The target was a DUF7793 domain-containing protein from Flavobacteriales: MIKRELYSASITFDSNQILLVTFKDKVDVDLVEMIKLVDVSLEIVNNTPFYLIVDARNILGNINHEARDYITKHEAYSKLNIAQAIIVNNMPIKILANFYIKFYAQPNPVRMFSDFEEGREWLMSQ

The starting binder was an antibody Fv, a pair of heavy and light variable domains: VH: QVQLQQSGAELVRAGSSVKMSCKASGYTFKDEYINWVKQRPGQGLEWIGYIDLGNGETSYNEKFKGKTTLTVDRSSSTAYMQLRSLTSEDAAVYFCARYIDIDVDDDDDQLSSWGQGTTLTVSS VL: DIQMTQTTSSLSASLGDRVTISCRASQDILFILNWYQQKPDGTVKLLIYYADNLESGVPSRFSGSGSGTDYSLTISNLEHEDIATYFCQQDLALPLTFGGGTKLEIK

Computed backbone of the complex, before any changes:
Amino acid sequence: MIKRELYSASITFDSNQILLVTFKDKVDVDLVEMIKLVDVSLEIVNNTPFYLIVDARNILGNINHEARDYITKHEAYSKLNIAQAIIVNNMPIKILANFYIKFYAQPNPVRMFSDFEEGREWLMSQ
Amino acid sequence: QVQLQQSGAELVRAGSSVKMSCKASGYTFKDEYINWVKQRPGQGLEWIGYIDLGNGETSYNEKFKGKTTLTVDRSSSTAYMQLRSLTSEDAAVYFCARYIDIDVDDDDDQLSSWGQGTTLTVSS
Amino acid sequence: DIQMTQTTSSLSASLGDRVTISCRASQDILFILNWYQQKPDGTVKLLIYYADNLESGVPSRFSGSGSGTDYSLTISNLEHEDIATYFCQQDLALPLTFGGGTKLEIK
């Protein structure tokens, strides 16, 4: 397991090719931070295809417009991603997830879950 | 698809409280966010807040925090809204509405649905 | 808070007409704008989500367009059942906010 700590999140990559991004409590994510998240994730996976879990339960809706636009359009990140589970437990995060799913132009599946293990199990079936 | 059935019209004296219900039914028993919306006669729509049917988590428009309490009975999938210290300003139709779920499992299902509304009249 | 403005409060049109209802946001809302129909009996339903996507079961004579701060709802080939009040709503940020509504009448 490879692990990195950023201002906004901890990122791990395990032997099952699961990239887990766990957002920290009440942090703001601007464009600079989103670029770091993506760059670190791409470094960790080292051209290995990956399943993505985004644990977004702590964000509280603080991802700015530029950061949202950046991640929805990032092709290199999306090319390696097999499937994505977003863990959502509040409406501000559902607003963000709906936006992401609506504007995400790539063919790999993205789904929301309220339960972490349910999301993980769905990913492993993909 | 989730359908929302609201409780019947209420006539309540100024200064008292009222509690109205919004029962969710349908295929899904997963967490749903129920929004509450106020419509005064001849006026637009105001968002009051939401409640998560699954865990009871709430958030309120600041305008309504001292006026409203949202609760849930998880066993019956029923959301409740209580209004306290009623005045003529509270006389309105109150809607519950399922928040849009763009990640639906069945392509034929509605992404959102609204209850039929509960009319509140406040007497002197 | 994001302010939503529908400057036309009421409209009269004839059956078969094409009608356009406008909505303006106080800031860029990134296409995250919904349209609702409220019938005279008070019932409300979602028509269009995220500017231009029709809800399941909504007739194709309804369409949405716009970007940034300016959005519109268009009804082609107006029918009696389209007598209603139409509200826009931004879905970008809490608190959710609605336009003041545009009442459509058939003359």

Residues are numbered sequentially along each chain, not by an antibody scheme. All structures and binding effects here were predicted by computation, and none is an experimental finding.

The starting site centred on a helical stretch of the target around M91, whose flexible, nonpolar side chain lay against heavy Y33, N35, Y50 and Y99. Heavy Y50 also hydrogen-bonded to its backbone. Light L94 rested on target P92, and heavy I102 on target N98 and K102. Salt bridges joined heavy K30, D101 and D105 to target E118, K94 and R111, respectively. This design served as the current lead until a variant outranked it.

In trial 1, the likely effect of heavy D31N, Y50L and Y99L was weaker binding. The variant could not be placed reliably on the target. Heavy D31 had only grazed target S114, but both tyrosines had lain against target M91. Leucine has neither a broad ring nor a hydroxyl, so poorer enclosure of the methionine was a plausible cause. The starting design was retained.

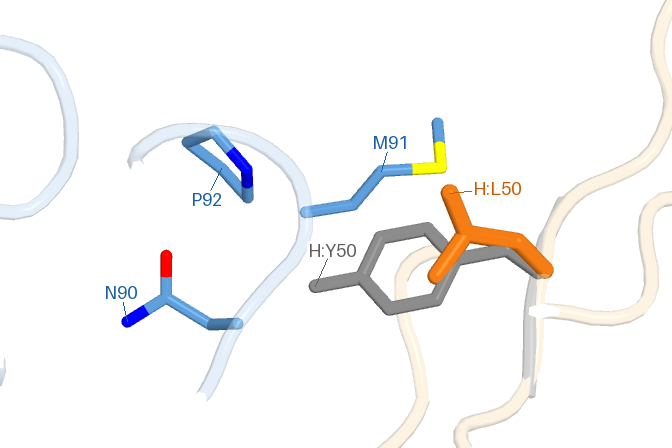
Heavy Y50L near target N90, M91 and P92, with the old side chain in gray, the new one in orange and target residues in blue. In every panel, a dashed line is a polar contact in that particular model; the discussion ignores those that don't recur across predictions.

In trial 2, predicted binding strength for the light N53Q variant seemed far higher than for the current lead. The asparagine had made no lasting contact, whereas glutamine, one methylene longer, reached target F103. The pose shifted too: heavy I100 met target I95, light F31 met target F99, and light Y50 hydrogen-bonded to the target I95 backbone, while heavy Y99 eased away from target M91. The benefit probably came from this wider rearrangement as well as the added reach. The variant became the current lead.

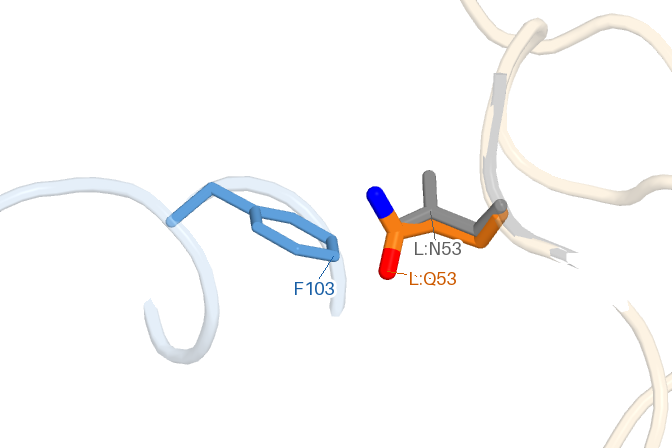
Light N53Q beside target F103.

Applied together in trial 3, heavy D31W, Y50M and D101K were predicted to be highly detrimental to binding. No dependable pose emerged. The aspartates had only brushed target K94 and N98, but methionine could not reproduce the hydrogen bond from heavy Y50 to target M91. Added bulk and a charge reversal near a lysine-bearing helix may also have hurt. The mutations were dropped.

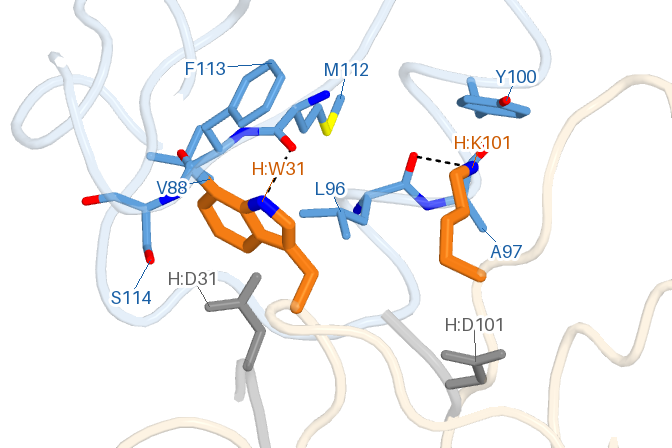
Heavy D31W and D101K, with target residues including L96, Y100, M112 and S114.

In trial 4, the binder with heavy Y99G, heavy V104N and light L92N was expected to bind far less avidly than the current lead. Heavy V104 had rested against target N98 and I101, and light L92 against target L96, while heavy Y99 had skimmed target M91. The new pose was uncertain, but making nonpolar contacts polar while removing a ring probably sacrificed useful packing.

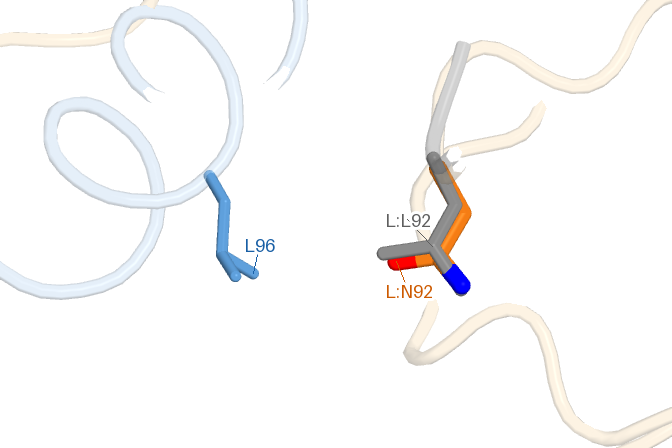
Light L92N beside target L96.

Trial 5 put heavy Y50F, V104S and D105G on the binder; computed affinity decreased sharply relative to the current lead. These mutations removed the hydroxyl that bonded to the target M91 backbone, the branched side chain against target N98 and I101, and the charge paired with target R111. Any of those losses could have mattered, and there was no trustworthy pose to help separate them.

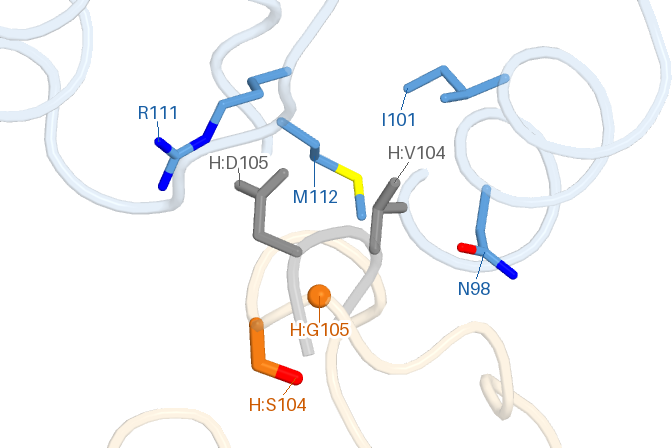
Heavy V104S and D105G, with target N98, I101, R111 and M112.

Against the current lead, heavy Y33S and light L30Y in trial 6 were predicted to leave a much poorer binder. Its position on the target was unresolved. Heavy Y33 had covered target N90, M91 and K94 and hydrogen-bonded to that lysine, a span too great for serine. Light L30 had touched target R68, where a larger ring may have fitted badly.

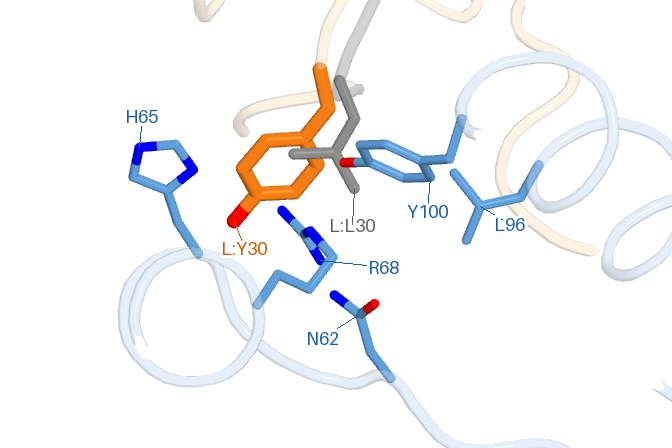
Light L30Y among target N62, H65, R68, L96 and Y100.

In trial 7, the likely effect of light Y49W and D91W was that binding weakened. Light W49, a framework residue, settled on target F103, where the tyrosine had only grazed target K102. Light W91 kept the aspartate's contact with target I95. However, light Y50 lost its hydrogen bond to the target F99 backbone, and heavy D105 its salt bridge with target R111. The bulky rings may have been accommodated at the expense of other contacts, and neither was kept.

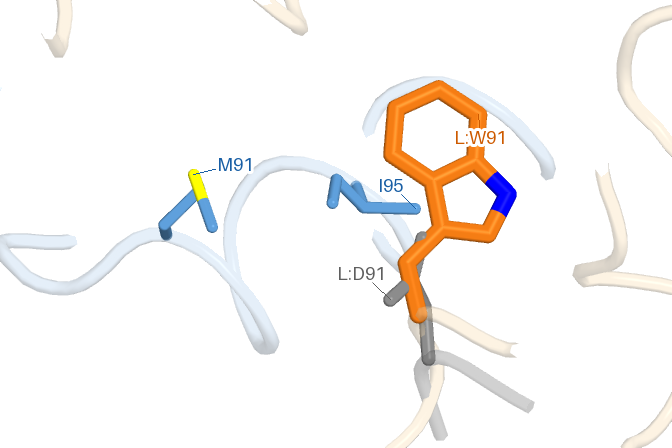
Light D91W near target M91 and I95.

In trial 8, modelled binding strength for the heavy Y33V and D109E variant seemed lower than for the current lead. Valine still touched target M91 but gave up target N90 and K94, and glutamate lost the aspartate's faint contact with target K102. In a shifted pose, heavy D52 paired with target K94 and heavy Y99 met target M91 and I95, while heavy I100, V104 and D105 lost contacts with target I95, I101 and R111, respectively. The gains apparently did not cover the losses.

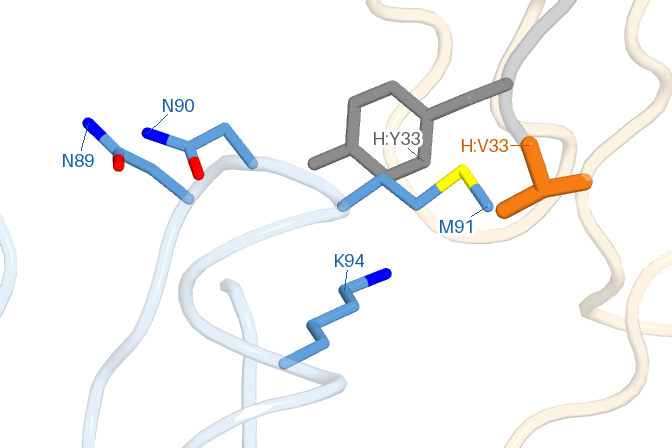
Heavy Y33V with target N89, N90, M91 and K94.

Applied in trial 9, heavy N35H and D101Y were predicted to be detrimental to binding. Histidine preserved the contact with target M91. Heavy D101 had brushed target N98, and its replacement lay on target I95, which heavy I100 no longer touched. The ring may simply have displaced an existing partner, though the contacts did not clearly explain the decline.

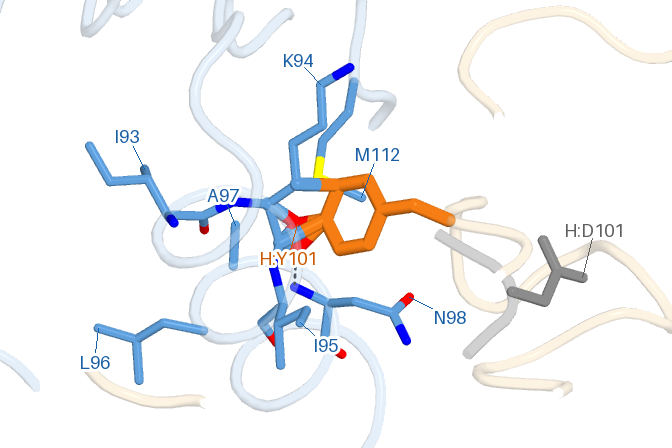
Heavy D101Y with target I93 through N98 and M112.

In trial 10, the binder with heavy D105R and light Y50V was expected to bind much less avidly than the current lead. It had no well-defined pose. Light Y50 had lain across target I95, F99 and F103, hydrogen-bonding to target N98 and to the backbone of I95 and F99. A short, nonpolar valine could do little of this. Heavy D105R also put a positive charge where target R111 had found a negative partner, so either mutation could have been responsible.

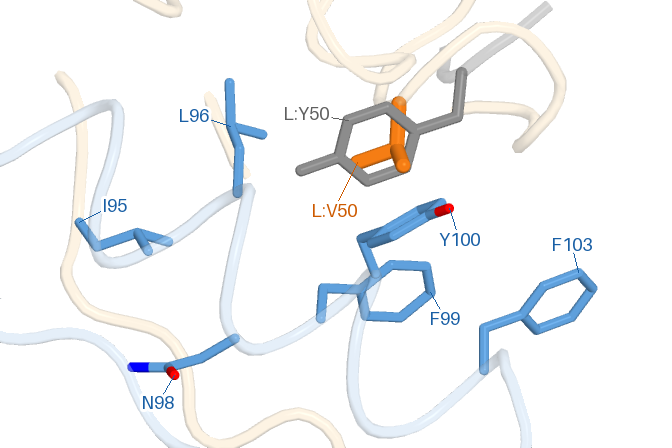
Light Y50V with target residues including I95, N98, F99 and F103.

Trial 11 introduced light L30W, Y50S and L96H; predicted affinity fell far below that of the current lead. The original side chains had contacted target R68, the helix around target F99, and target M91, respectively. With the variant's placement in doubt, the causes could only be inferred: crowding at light 30, a missing ring at light 50, or added polarity beside the methionine.

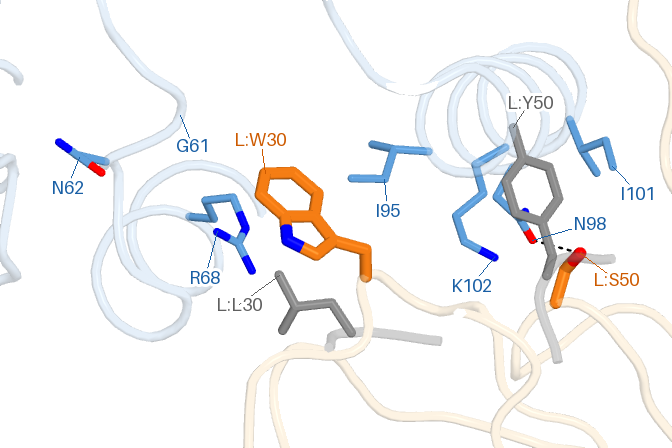
Light L30W and Y50S, with target residues including N62, R68, I95 and N98.

Against the current lead, light L30G and A93R in trial 12 were predicted to make a better binder. Glycine traded the leucine's packing against target R68 for glancing contacts with target H65, R68 and F99. Arginine just reached target D28, L60, G61 and N62, where alanine had made no stable contact. Light F31 also gained target H65, and heavy Y99 regained target M91. Less bulk may have allowed closer seating, and a positive charge may have suited target D28, but neither effect was isolated. Both mutations joined light N53Q in the current lead.

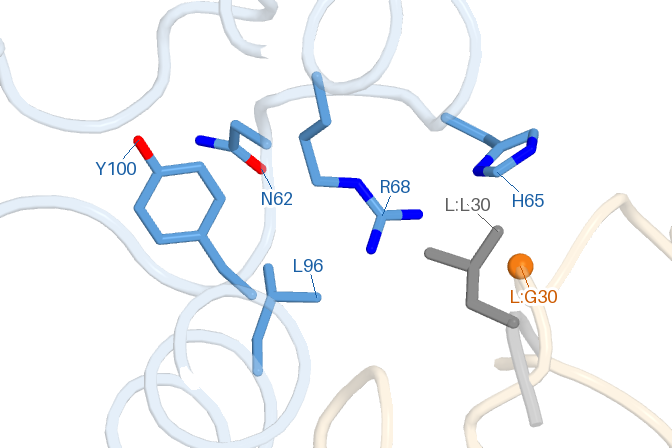
Light L30G among target N62, H65, R68, L96 and Y100.

In trial 13, heavy Y99F was predicted to make binding neither appreciably stronger nor weaker. The tyrosine had pressed against target M91 and I95, whereas phenylalanine only skimmed M91, and the salt bridge from heavy D105 to target R111 disappeared. Neither the hydroxyl nor that bridge therefore seemed essential here. The current lead stayed as it was.

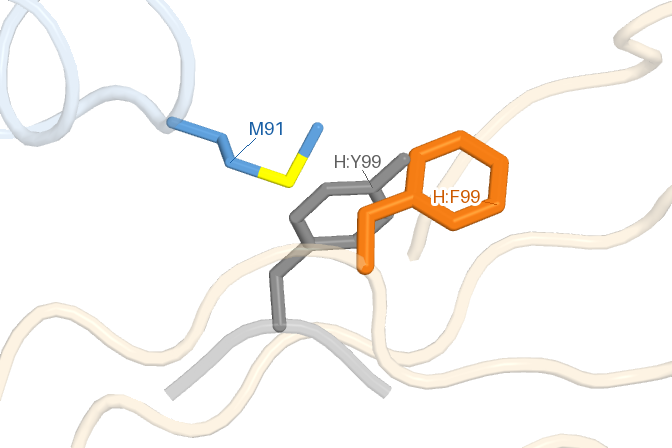
Heavy Y99F beside target M91.

In trial 14, computed binding strength for the variant with heavy D101A, heavy L111Y and light F31K seemed about level with the current lead. The pose shifted, and heavy A101 and Y111, both at previously idle positions, met target K94 and F99, respectively. Light Y49 also reached target F99, and heavy D103 formed a backbone hydrogen bond with target N98. In exchange, light K31 lost the phenylalanine's contacts with target H65 and F99, and heavy Y99, heavy D105 and light Y50 each gave up an interaction. Gains and losses appeared to cancel, and nothing was carried forward.

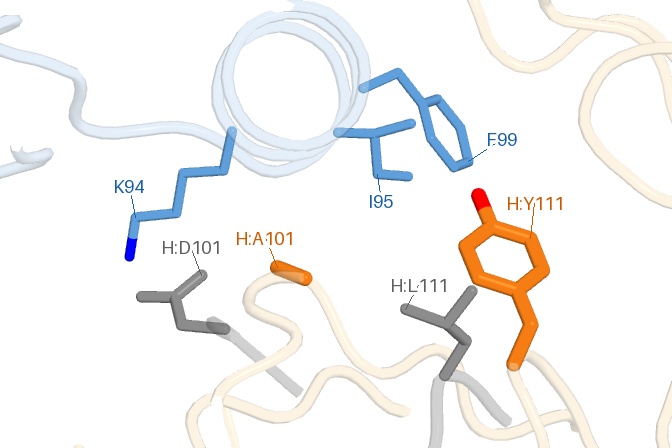
Heavy D101A and L111Y, with target K94, I95 and F99.

Applied in trial 15, heavy L111Y, light F31K and light D91L were predicted to be beneficial for binding. Heavy Y111 now brushed target I95 and N98, and light K31 retained target H65 and F99. Light L91 touched target I95 as the aspartate had, but offered it a nonpolar surface. Light Y50 and Q53 gained target K102. Light Y50 also exchanged its hydrogen bond to target N98 for packing and left target F103, while the heavy D105 salt bridge was lost. Removing a charge beside target I95 was a plausible explanation, although this variant also differed from trial 14 in keeping heavy D101. All three mutations were kept.

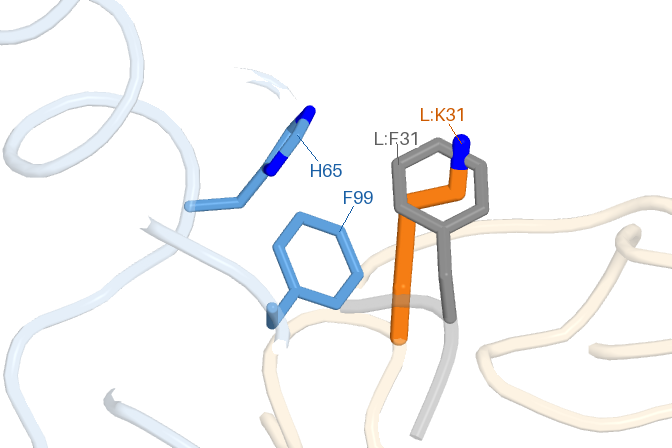
Light F31K near target H65 and F99.

The trial 15 variant was the best overall, predicted to bind far better than the start. It carried heavy L111Y and light L30G, F31K, N53Q, D91L and A93R: VH: QVQLQQSGAELVRAGSSVKMSCKASGYTFKDEYINWVKQRPGQGLEWIGYIDLGNGETSYNEKFKGKTTLTVDRSSSTAYMQLRSLTSEDAAVYFCARYIDIDVDDDDDQYSSWGQGTTLTVSS VL: DIQMTQTTSSLSASLGDRVTISCRASQDIGKILNWYQQKPDGTVKLLIYYADQLESGVPSRFSGSGSGTDYSLTISNLEHEDIATYFCQQLLRLPLTFGGGTKLEIK

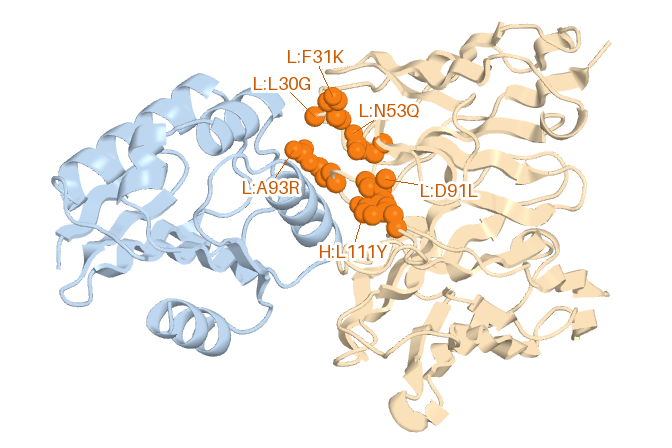
The whole final complex, with the target in pale blue, the binder in pale orange and side chains that differ from the start as orange spheres.

For this target, the predictions favored a binder that enclosed M91 and extended along the helical surface to F103. Heavy Y33, N35, Y50 and Y99 and light L96 surrounded the methionine. Tyrosine suited heavy 50 and light 50, where it combined packing with hydrogen bonds to the target backbone, while heavy 99 tolerated phenylalanine. Nonpolar heavy I100, light I32 and light L91 matched the patch formed by target I95, L96 and F99. Glutamine at light 53 was the only improvement isolated by a single mutation.

At the edge, the predictions favored glycine at light 30 together with arginine at light 93, which in the final model made a backbone hydrogen bond with target R68 and a salt bridge with target D28, respectively. The bridge to target R111 appeared dispensable, and the like charges of light D28 and target E66 remained an untested liability. The predictions disfavored variants that replaced heavy Y33 or either Y50, made heavy V104 polar, or put a large ring at light 30, though each of those warnings came from mutations made in combination.